Client: My target is a PepSY domain-containing protein from Nitratireductor, possibly just one domain of it, and my binder is a nanobody.

Target sequence: MLRKAFSTSHLALLAMALPAIAQSTDPAWLDQVAQEIAAAEQCEVGYFIKVREYELGGRRVYEARVQCVDGRQFDASRAEPDPTFSFAACEVRVC

Starting nanobody: QVQLQESGGGLVQAGGSLRLSCAASGHTDNILQIGWFRQAPGKEREFVGAILWRSGRTSYADSVKDRFTISRDNAKNTVYLEMNNLKPEDTAVYYCAAADLDVTGPGLSSDMDYWGQGTQVTVSS

Computed backbone of the complex, before any changes:
């Protein structure tokens, strides 16, 4: 008596590789913001109010608004190929 | 949309401890971070602390540093605020709030994206 144990195993592999892996870490560039703003503005990040990552004219752009634990806010921005962020101080009412 | 629900508030004596919970539900896949805020009567809402959703990195206001701890339970989509050595000046309504990873949004926001309804903490002297 022969058993048909073919091929079915190959289809099951396709469903498993995809979704959870890419979302297991925060965007790596936020660590760069935290490190650079500490050096440039003596700001310890309290929280990120908002973050954006998009393309503009074929360049990847990174933007964040940062609230320091001391109450100051900054707009952080970087566009590739620039390797570092620029920071602009922002009062809530002006920004 | 994300819904946030605080719980665990109550009355506690000075020097005591209390743990608040912030349960997140709905479209939680894009949460960047959860923050804790508080507002005492007649005062402005103030930052207490925050946690990055995925890495668990935390930050705290100076007034609560070393007394409060924020942690996360990955399995329950829940963030905790453990408050120790409570003082009467810690009396407030405590809110959790979430910032979203909105990579397609129009511009930077000046406030957190989602807010809970708050839970009262009262510290008696």

Where does it sit?

Consultant: Against the target strand that begins at G46, and the loop and helix from S24 to D31. Numbering is sequential along each chain, with no antibody scheme. All structures and binding effects here are computed, not measured. Each design puts substitutions into the template, the best nanobody so far.

Client: The binder's L108, in CDR3, rests on target K50, R52 and R65. Does L108Y improve binding, or is it a liability?

Consultant: Neither; it's predicted to be neutral, so the template stays. The tyrosine finds no stable contact, suggesting that the leucine's packing adds little here.

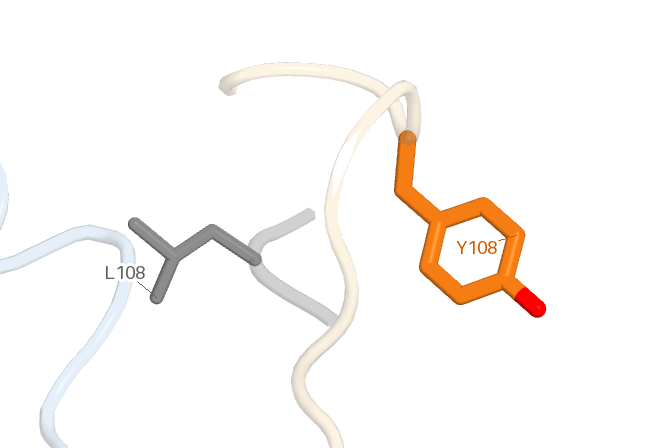
L108Y, with the old binder overlaid on the new pose, the old side chain gray and the new orange; target residues, blue in these close-ups, are too distant to appear. The close-ups each come from a single predicted structure, whose polar contacts are dashed; the text counts only contacts that most of the models share.

Client: In CDR2, L52 lies against target D26 and F48. Would L52V likely compromise the binder's hold?

Consultant: Yes, the predicted hold weakens, and no reliable pose emerges. Valine is shorter and branches nearer the backbone, so it may fall short of target F48.

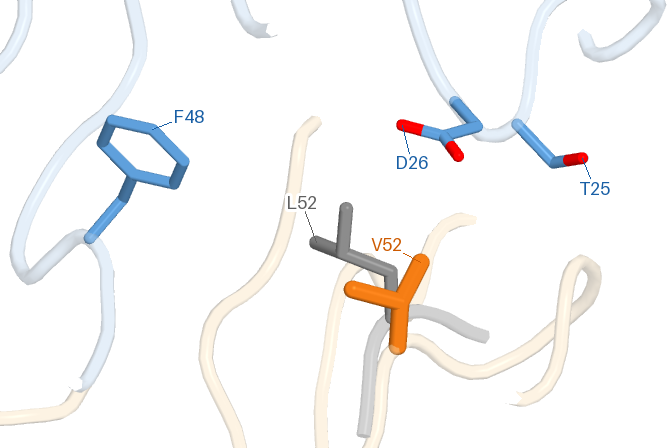
L52V beside target T25, D26 and F48.

Client: Does L52A, at that same contact with target D26 and F48, weaken or strengthen the grip?

Consultant: It weakens the predicted grip greatly, leaving the placement uncertain. Alanine fares worse than valine, as expected if hydrophobic reach matters. Leucine stays.

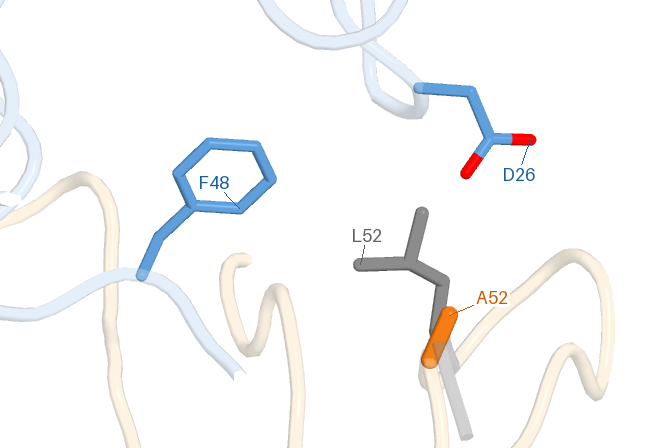
L52A beside target D26 and F48.

Client: CDR1's L32 contacts target V51, and CDR2's S55 hydrogen-bonds to target D26. Is L32K/S55Y an improvement or a liability?

Consultant: A large predicted liability, with no trustworthy pose. Lysine brings charge to a hydrophobic contact and tyrosine brings bulk to a small polar one, but their effects can't be separated.

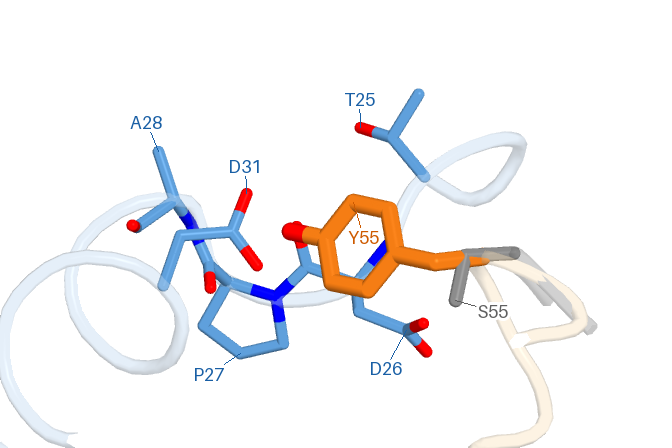
S55Y overlaid on the earlier pose, with target T25 through A28 and D31.

Client: S109, in CDR3, only grazes target I49, K50 and R65. Would S109R compromise the hold?

Consultant: Unlikely; the predicted hold stays about the same. The arginine merely brushes target Q73 and R93, apparently gaining no useful partner.

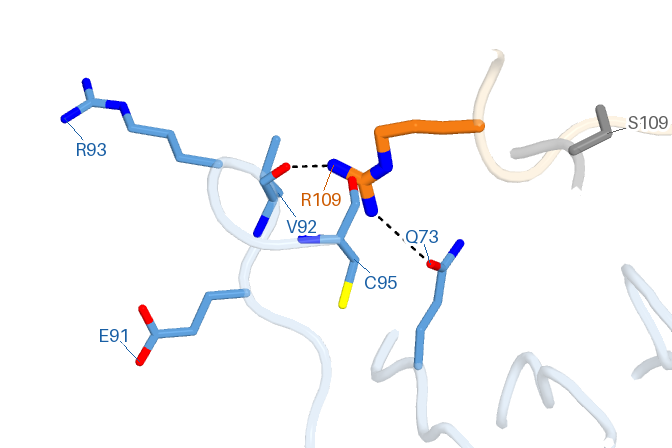
S109R near target Q73, E91, V92, R93 and C95, with the old binder overlaid on the new pose.

Client: And does S109D, at that lightly touching serine, weaken or strengthen the grip?

Consultant: Neither; the computed grip is essentially unchanged. Aspartate settles against target R65, while the binder's Q33 stops packing against target F48. With either charge tolerated, the position seems permissive, and the template keeps serine.

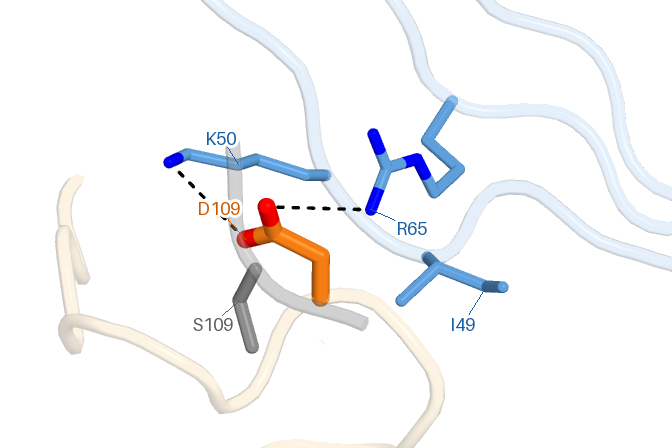
S109D beside target I49, K50 and R65.

Client: A50, in CDR2, makes faint contact with target G46 and Y47. Does A50I improve binding, or is it a liability?

Consultant: It's a severe liability in the prediction, which gives no dependable pose. Faint contact needn't mean spare room: branched isoleucine may push the target strand away.

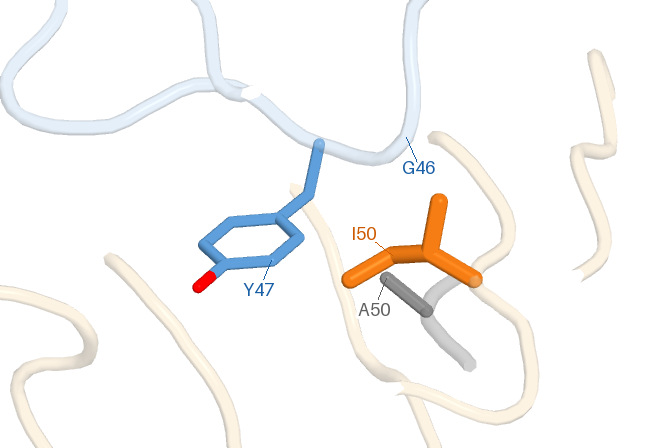
A50I beside target G46 and Y47.

Client: S55 hydrogen-bonds to target D26, while S59, also in CDR2, lies on target G46 and hydrogen-bonds to its backbone. Would S55Y/S59L compromise the hold?

Consultant: Yes, the predicted hold falls sharply, and the pose is unresolved. Both small polar residues become bulky, and leucine's side chain can't hydrogen-bond. S55Y appears in both poor pairs, but never alone, so its share is unknown.

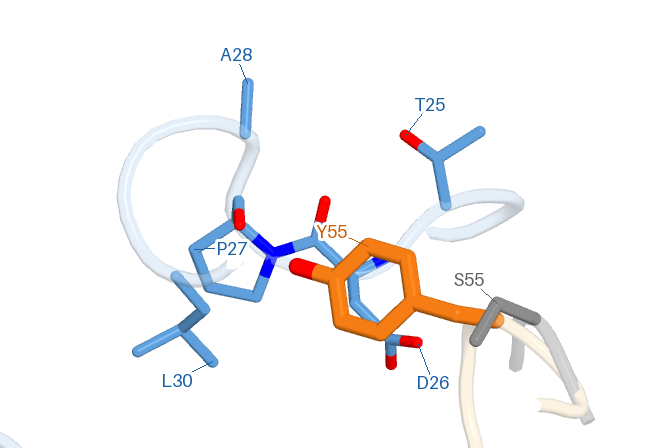
S55Y overlaid on the earlier pose, with target T25 through A28 and L30.

Client: CDR2's R54 lies along target S24, T25 and D26, hydrogen-bonding to D26 through its own backbone. Does R54E weaken or strengthen the grip?

Consultant: Neither, by prediction, so arginine stays. Glutamate keeps only the contact with target S24. The binder's S55 loses its side-chain bond to target D26, while its L32 gains contact with target P27. Positive charge seems dispensable here in this template.

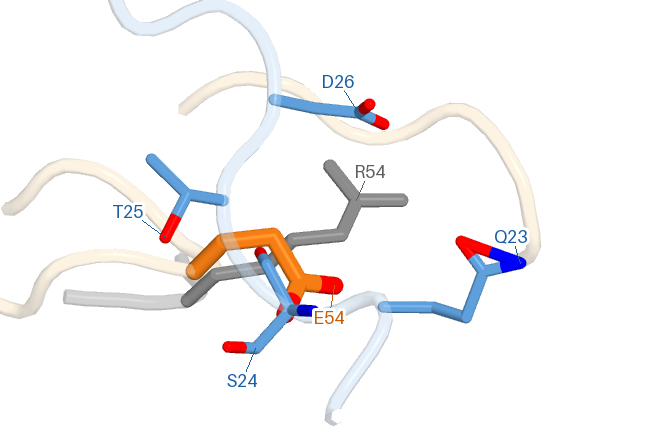
R54E beside target Q23 through D26.

Client: Take S59 alone, bonded to the backbone of target G46. Is S59G an improvement or a liability?

Consultant: A predicted liability, without a reliable pose. Glycine adds no bulk, so the likely cost is the missing hydroxyl, or a more flexible backbone.

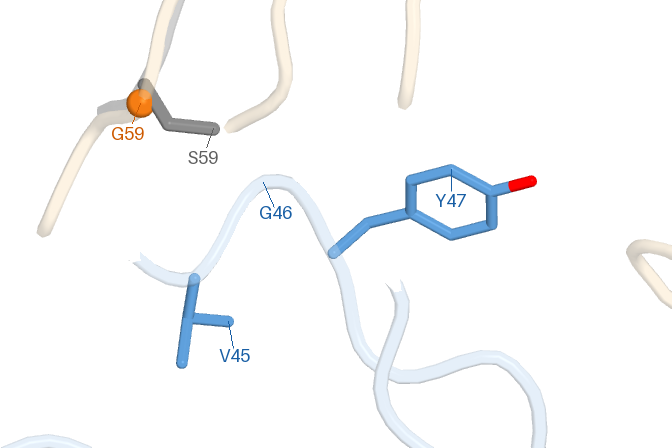
S59G beside target V45, G46 and Y47.

Client: CDR1's Q33 rests on target Y47 and F48 and hydrogen-bonds to the F48 backbone. CDR3's D102 has no lasting contact. Would Q33E/D102Y compromise the hold?

Consultant: Yes, the modelled hold weakens and the placement is unclear. Glutamate lacks the amide that can donate a hydrogen bond to a backbone carbonyl, though D102Y could also be responsible.

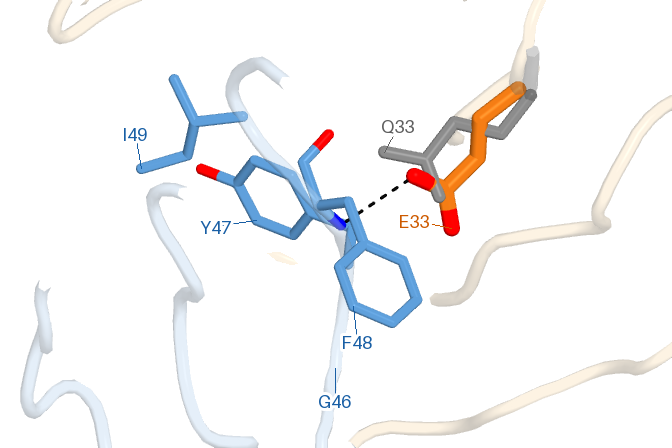
Q33E beside target G46 through I49.

Client: Back at the serine bonded to target G46, does S59D weaken or strengthen the grip?

Consultant: It's predicted to weaken it greatly, with no settled pose. Charged aspartate can't donate a hydrogen bond and is costly to bury. Together with the glycine result, this suggests a need for a small, neutral donor.

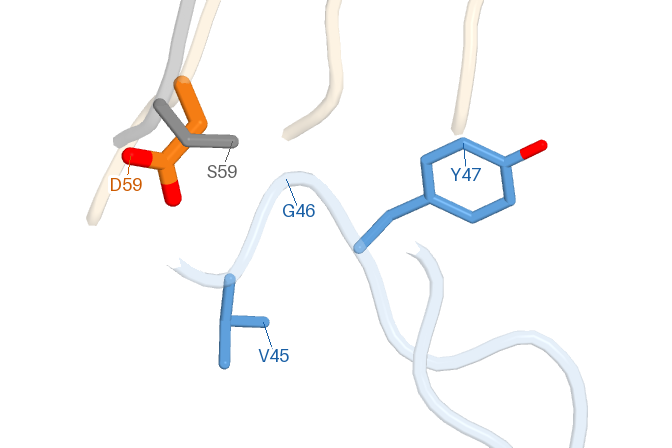
S59D beside target V45, G46 and Y47.

Client: R57, in CDR2, forms a salt bridge with target D31. Does R57P improve binding, or is it a liability?

Consultant: It's a computed liability, and the pose is uncertain. Proline removes arginine's charge and polar reach, and may also distort the loop.

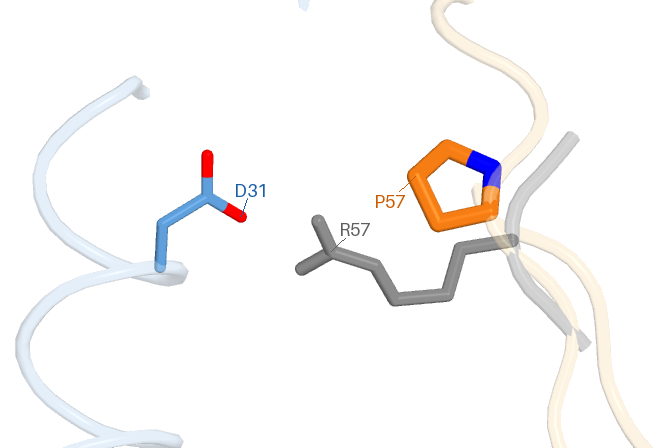
R57P beside target D31.

Client: In CDR3, A99 just brushes target F48 and I49, and G107 grazes target K50. Would A99W/G107S compromise the hold?

Consultant: Unlikely; the predicted hold becomes much tighter, and this is the new template. The pose shifts. Tryptophan packs against target Y47 and hydrogen-bonds to the F48 backbone, while the serine meets target Y54.

The binder's L101 now reaches target T25, its P106 backbone bonds to target R60, and its L108 pairs backbone to backbone with target E53. The binder's L108 leaves target K50, and its M112 leaves target Y47. Tryptophan plausibly fills space beside an aromatic ring, and serine may steady the loop, but neither can be credited alone.

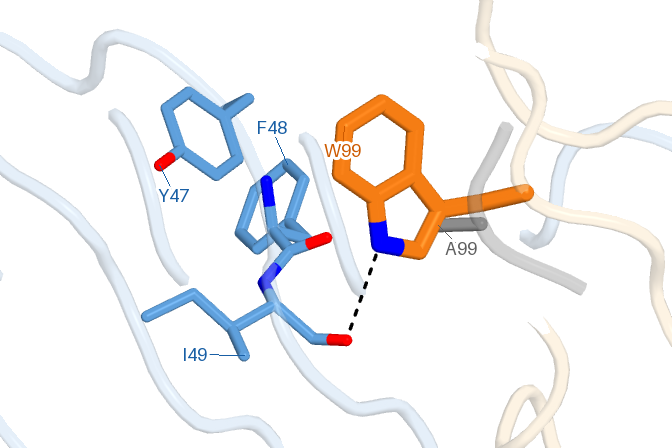
A99W beside target Y47, F48 and I49.

Client: In this template, the binder's L52 rests on target F48. Does L52Y weaken or strengthen the grip?

Consultant: It weakens the predicted grip greatly. Tyrosine still meets target F48, but the pose moves. The binder's L101 trades target T25 for V51, its R54 stops packing on target D26, and its P106 loses the bond to target R60. Smaller residues also fared poorly, so the space seems sized for leucine.

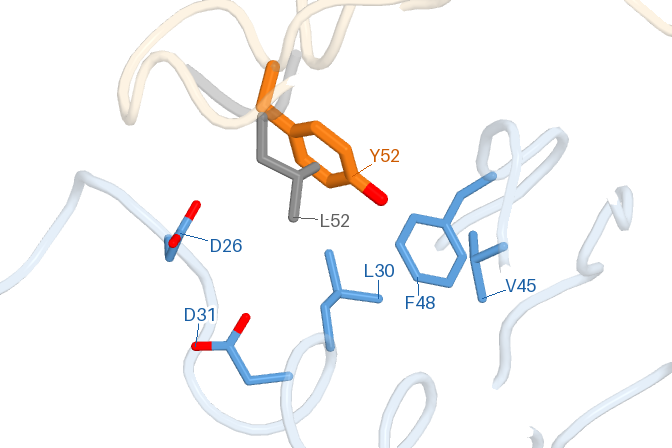
L52Y with target D26, L30, D31, V45 and F48.

Client: The binder's L108 now contacts target P27 and E53, pairing with the E53 backbone. Is L108Y an improvement here, or a liability?

Consultant: A predicted liability, so leucine stays. Tyrosine keeps those contacts and adds hydrogen bonds to target W29 and E53, so the contacts don't explain the loss. A substitution that is neutral in one template can be costly in another.

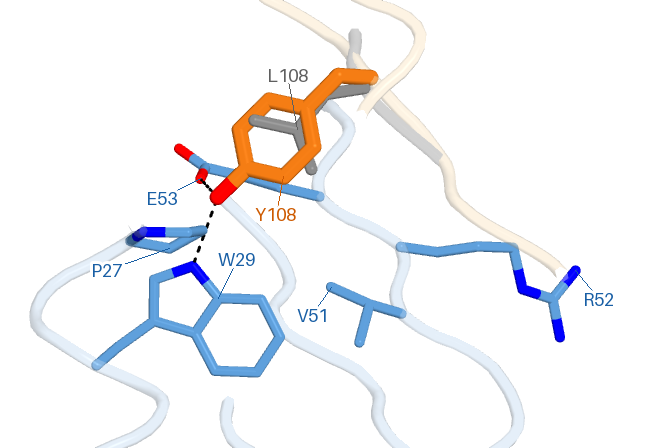
L108Y with target P27, W29, V51, R52 and E53.

Client: The binder's S55 hydrogen-bonds to target D26 through both backbone and side chain. Would S55N compromise the hold?

Consultant: Unlikely; the hold is predicted to tighten, making this the template. Asparagine bonds to target D31 instead. The binder's R54 exchanges its packing on target S24 and D26 for a salt bridge with D26. A slightly longer polar side chain apparently lets the loop engage both aspartates.

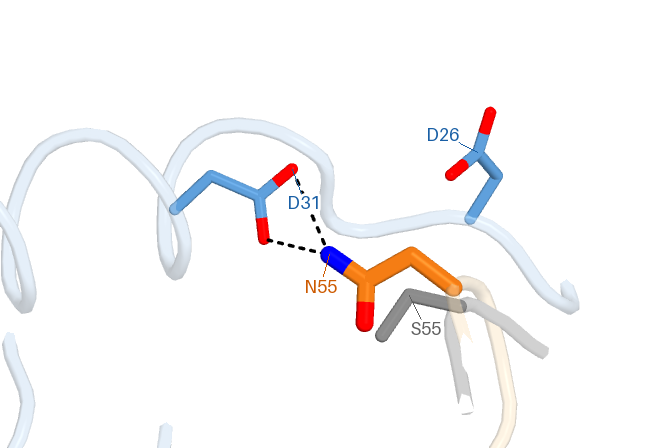
S55N beside target D26 and D31.

Client: The binder's R57 now hydrogen-bonds to the backbone of target V45. Does R57Y weaken or strengthen the grip?

Consultant: It weakens it greatly in the prediction, with no credible pose. Like proline, tyrosine presumably can't replace a long, flexible, positive donor at this acidic patch.

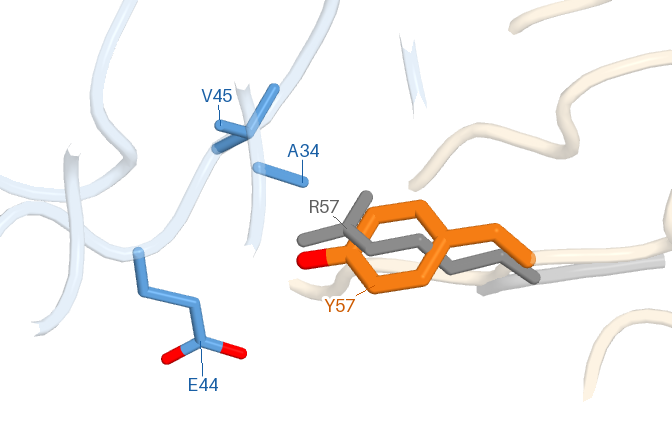
R57Y beside target A34, E44 and V45.

Client: Which design is best overall?

Consultant: The one carrying S55N/A99W/G107S, predicted to bind far better than the start, with a confidently modelled interface.

Final nanobody: QVQLQESGGGLVQAGGSLRLSCAASGHTDNILQIGWFRQAPGKEREFVGAILWRNGRTSYADSVKDRFTISRDNAKNTVYLEMNNLKPEDTAVYYCAAWDLDVTGPSLSSDMDYWGQGTQVTVSS

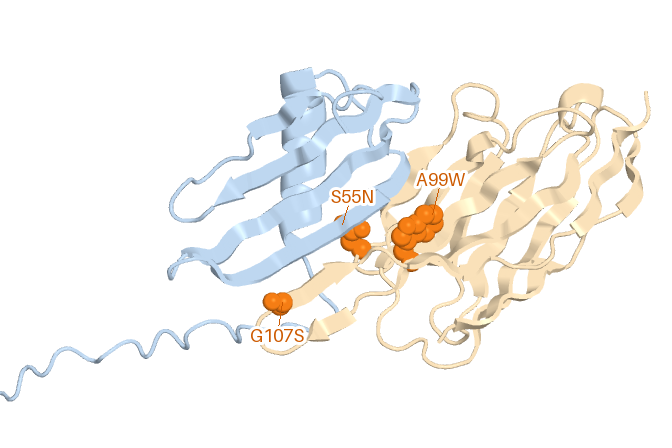
The final complex, with the target pale blue, the binder pale orange and the changed side chains as orange spheres.

Client: What does this target want from a binder?

Consultant: The predictions favor hydrophobic cover for target Y47 and F48, supplied by the binder's L52, W99 and framework F37 and F47. They favor polar partners for the target's exposed backbone: binder Q33 for target F48, S59 for G46 and R57 for V45. Further along, the backbones of binder L108 and S110 pair with target E53 and V51.

The target's acidic residues take positive or amide side chains: binder R54 meets target D26 and D31, N55 meets D31, and K65 meets E44. Of these binder positions, F37, F47, K65 and S110 are never varied, and R54 tolerates charge reversal in the starting template.

The predictions favor keeping W99 and S107 together, since their gain comes as a pair. On the binder, they argue against shrinking or enlarging L52, adding bulk at A50, giving up the S59 hydroxyl, replacing R57 with proline or tyrosine, and putting tyrosine at 108 once CDR3 pairs with the target strand.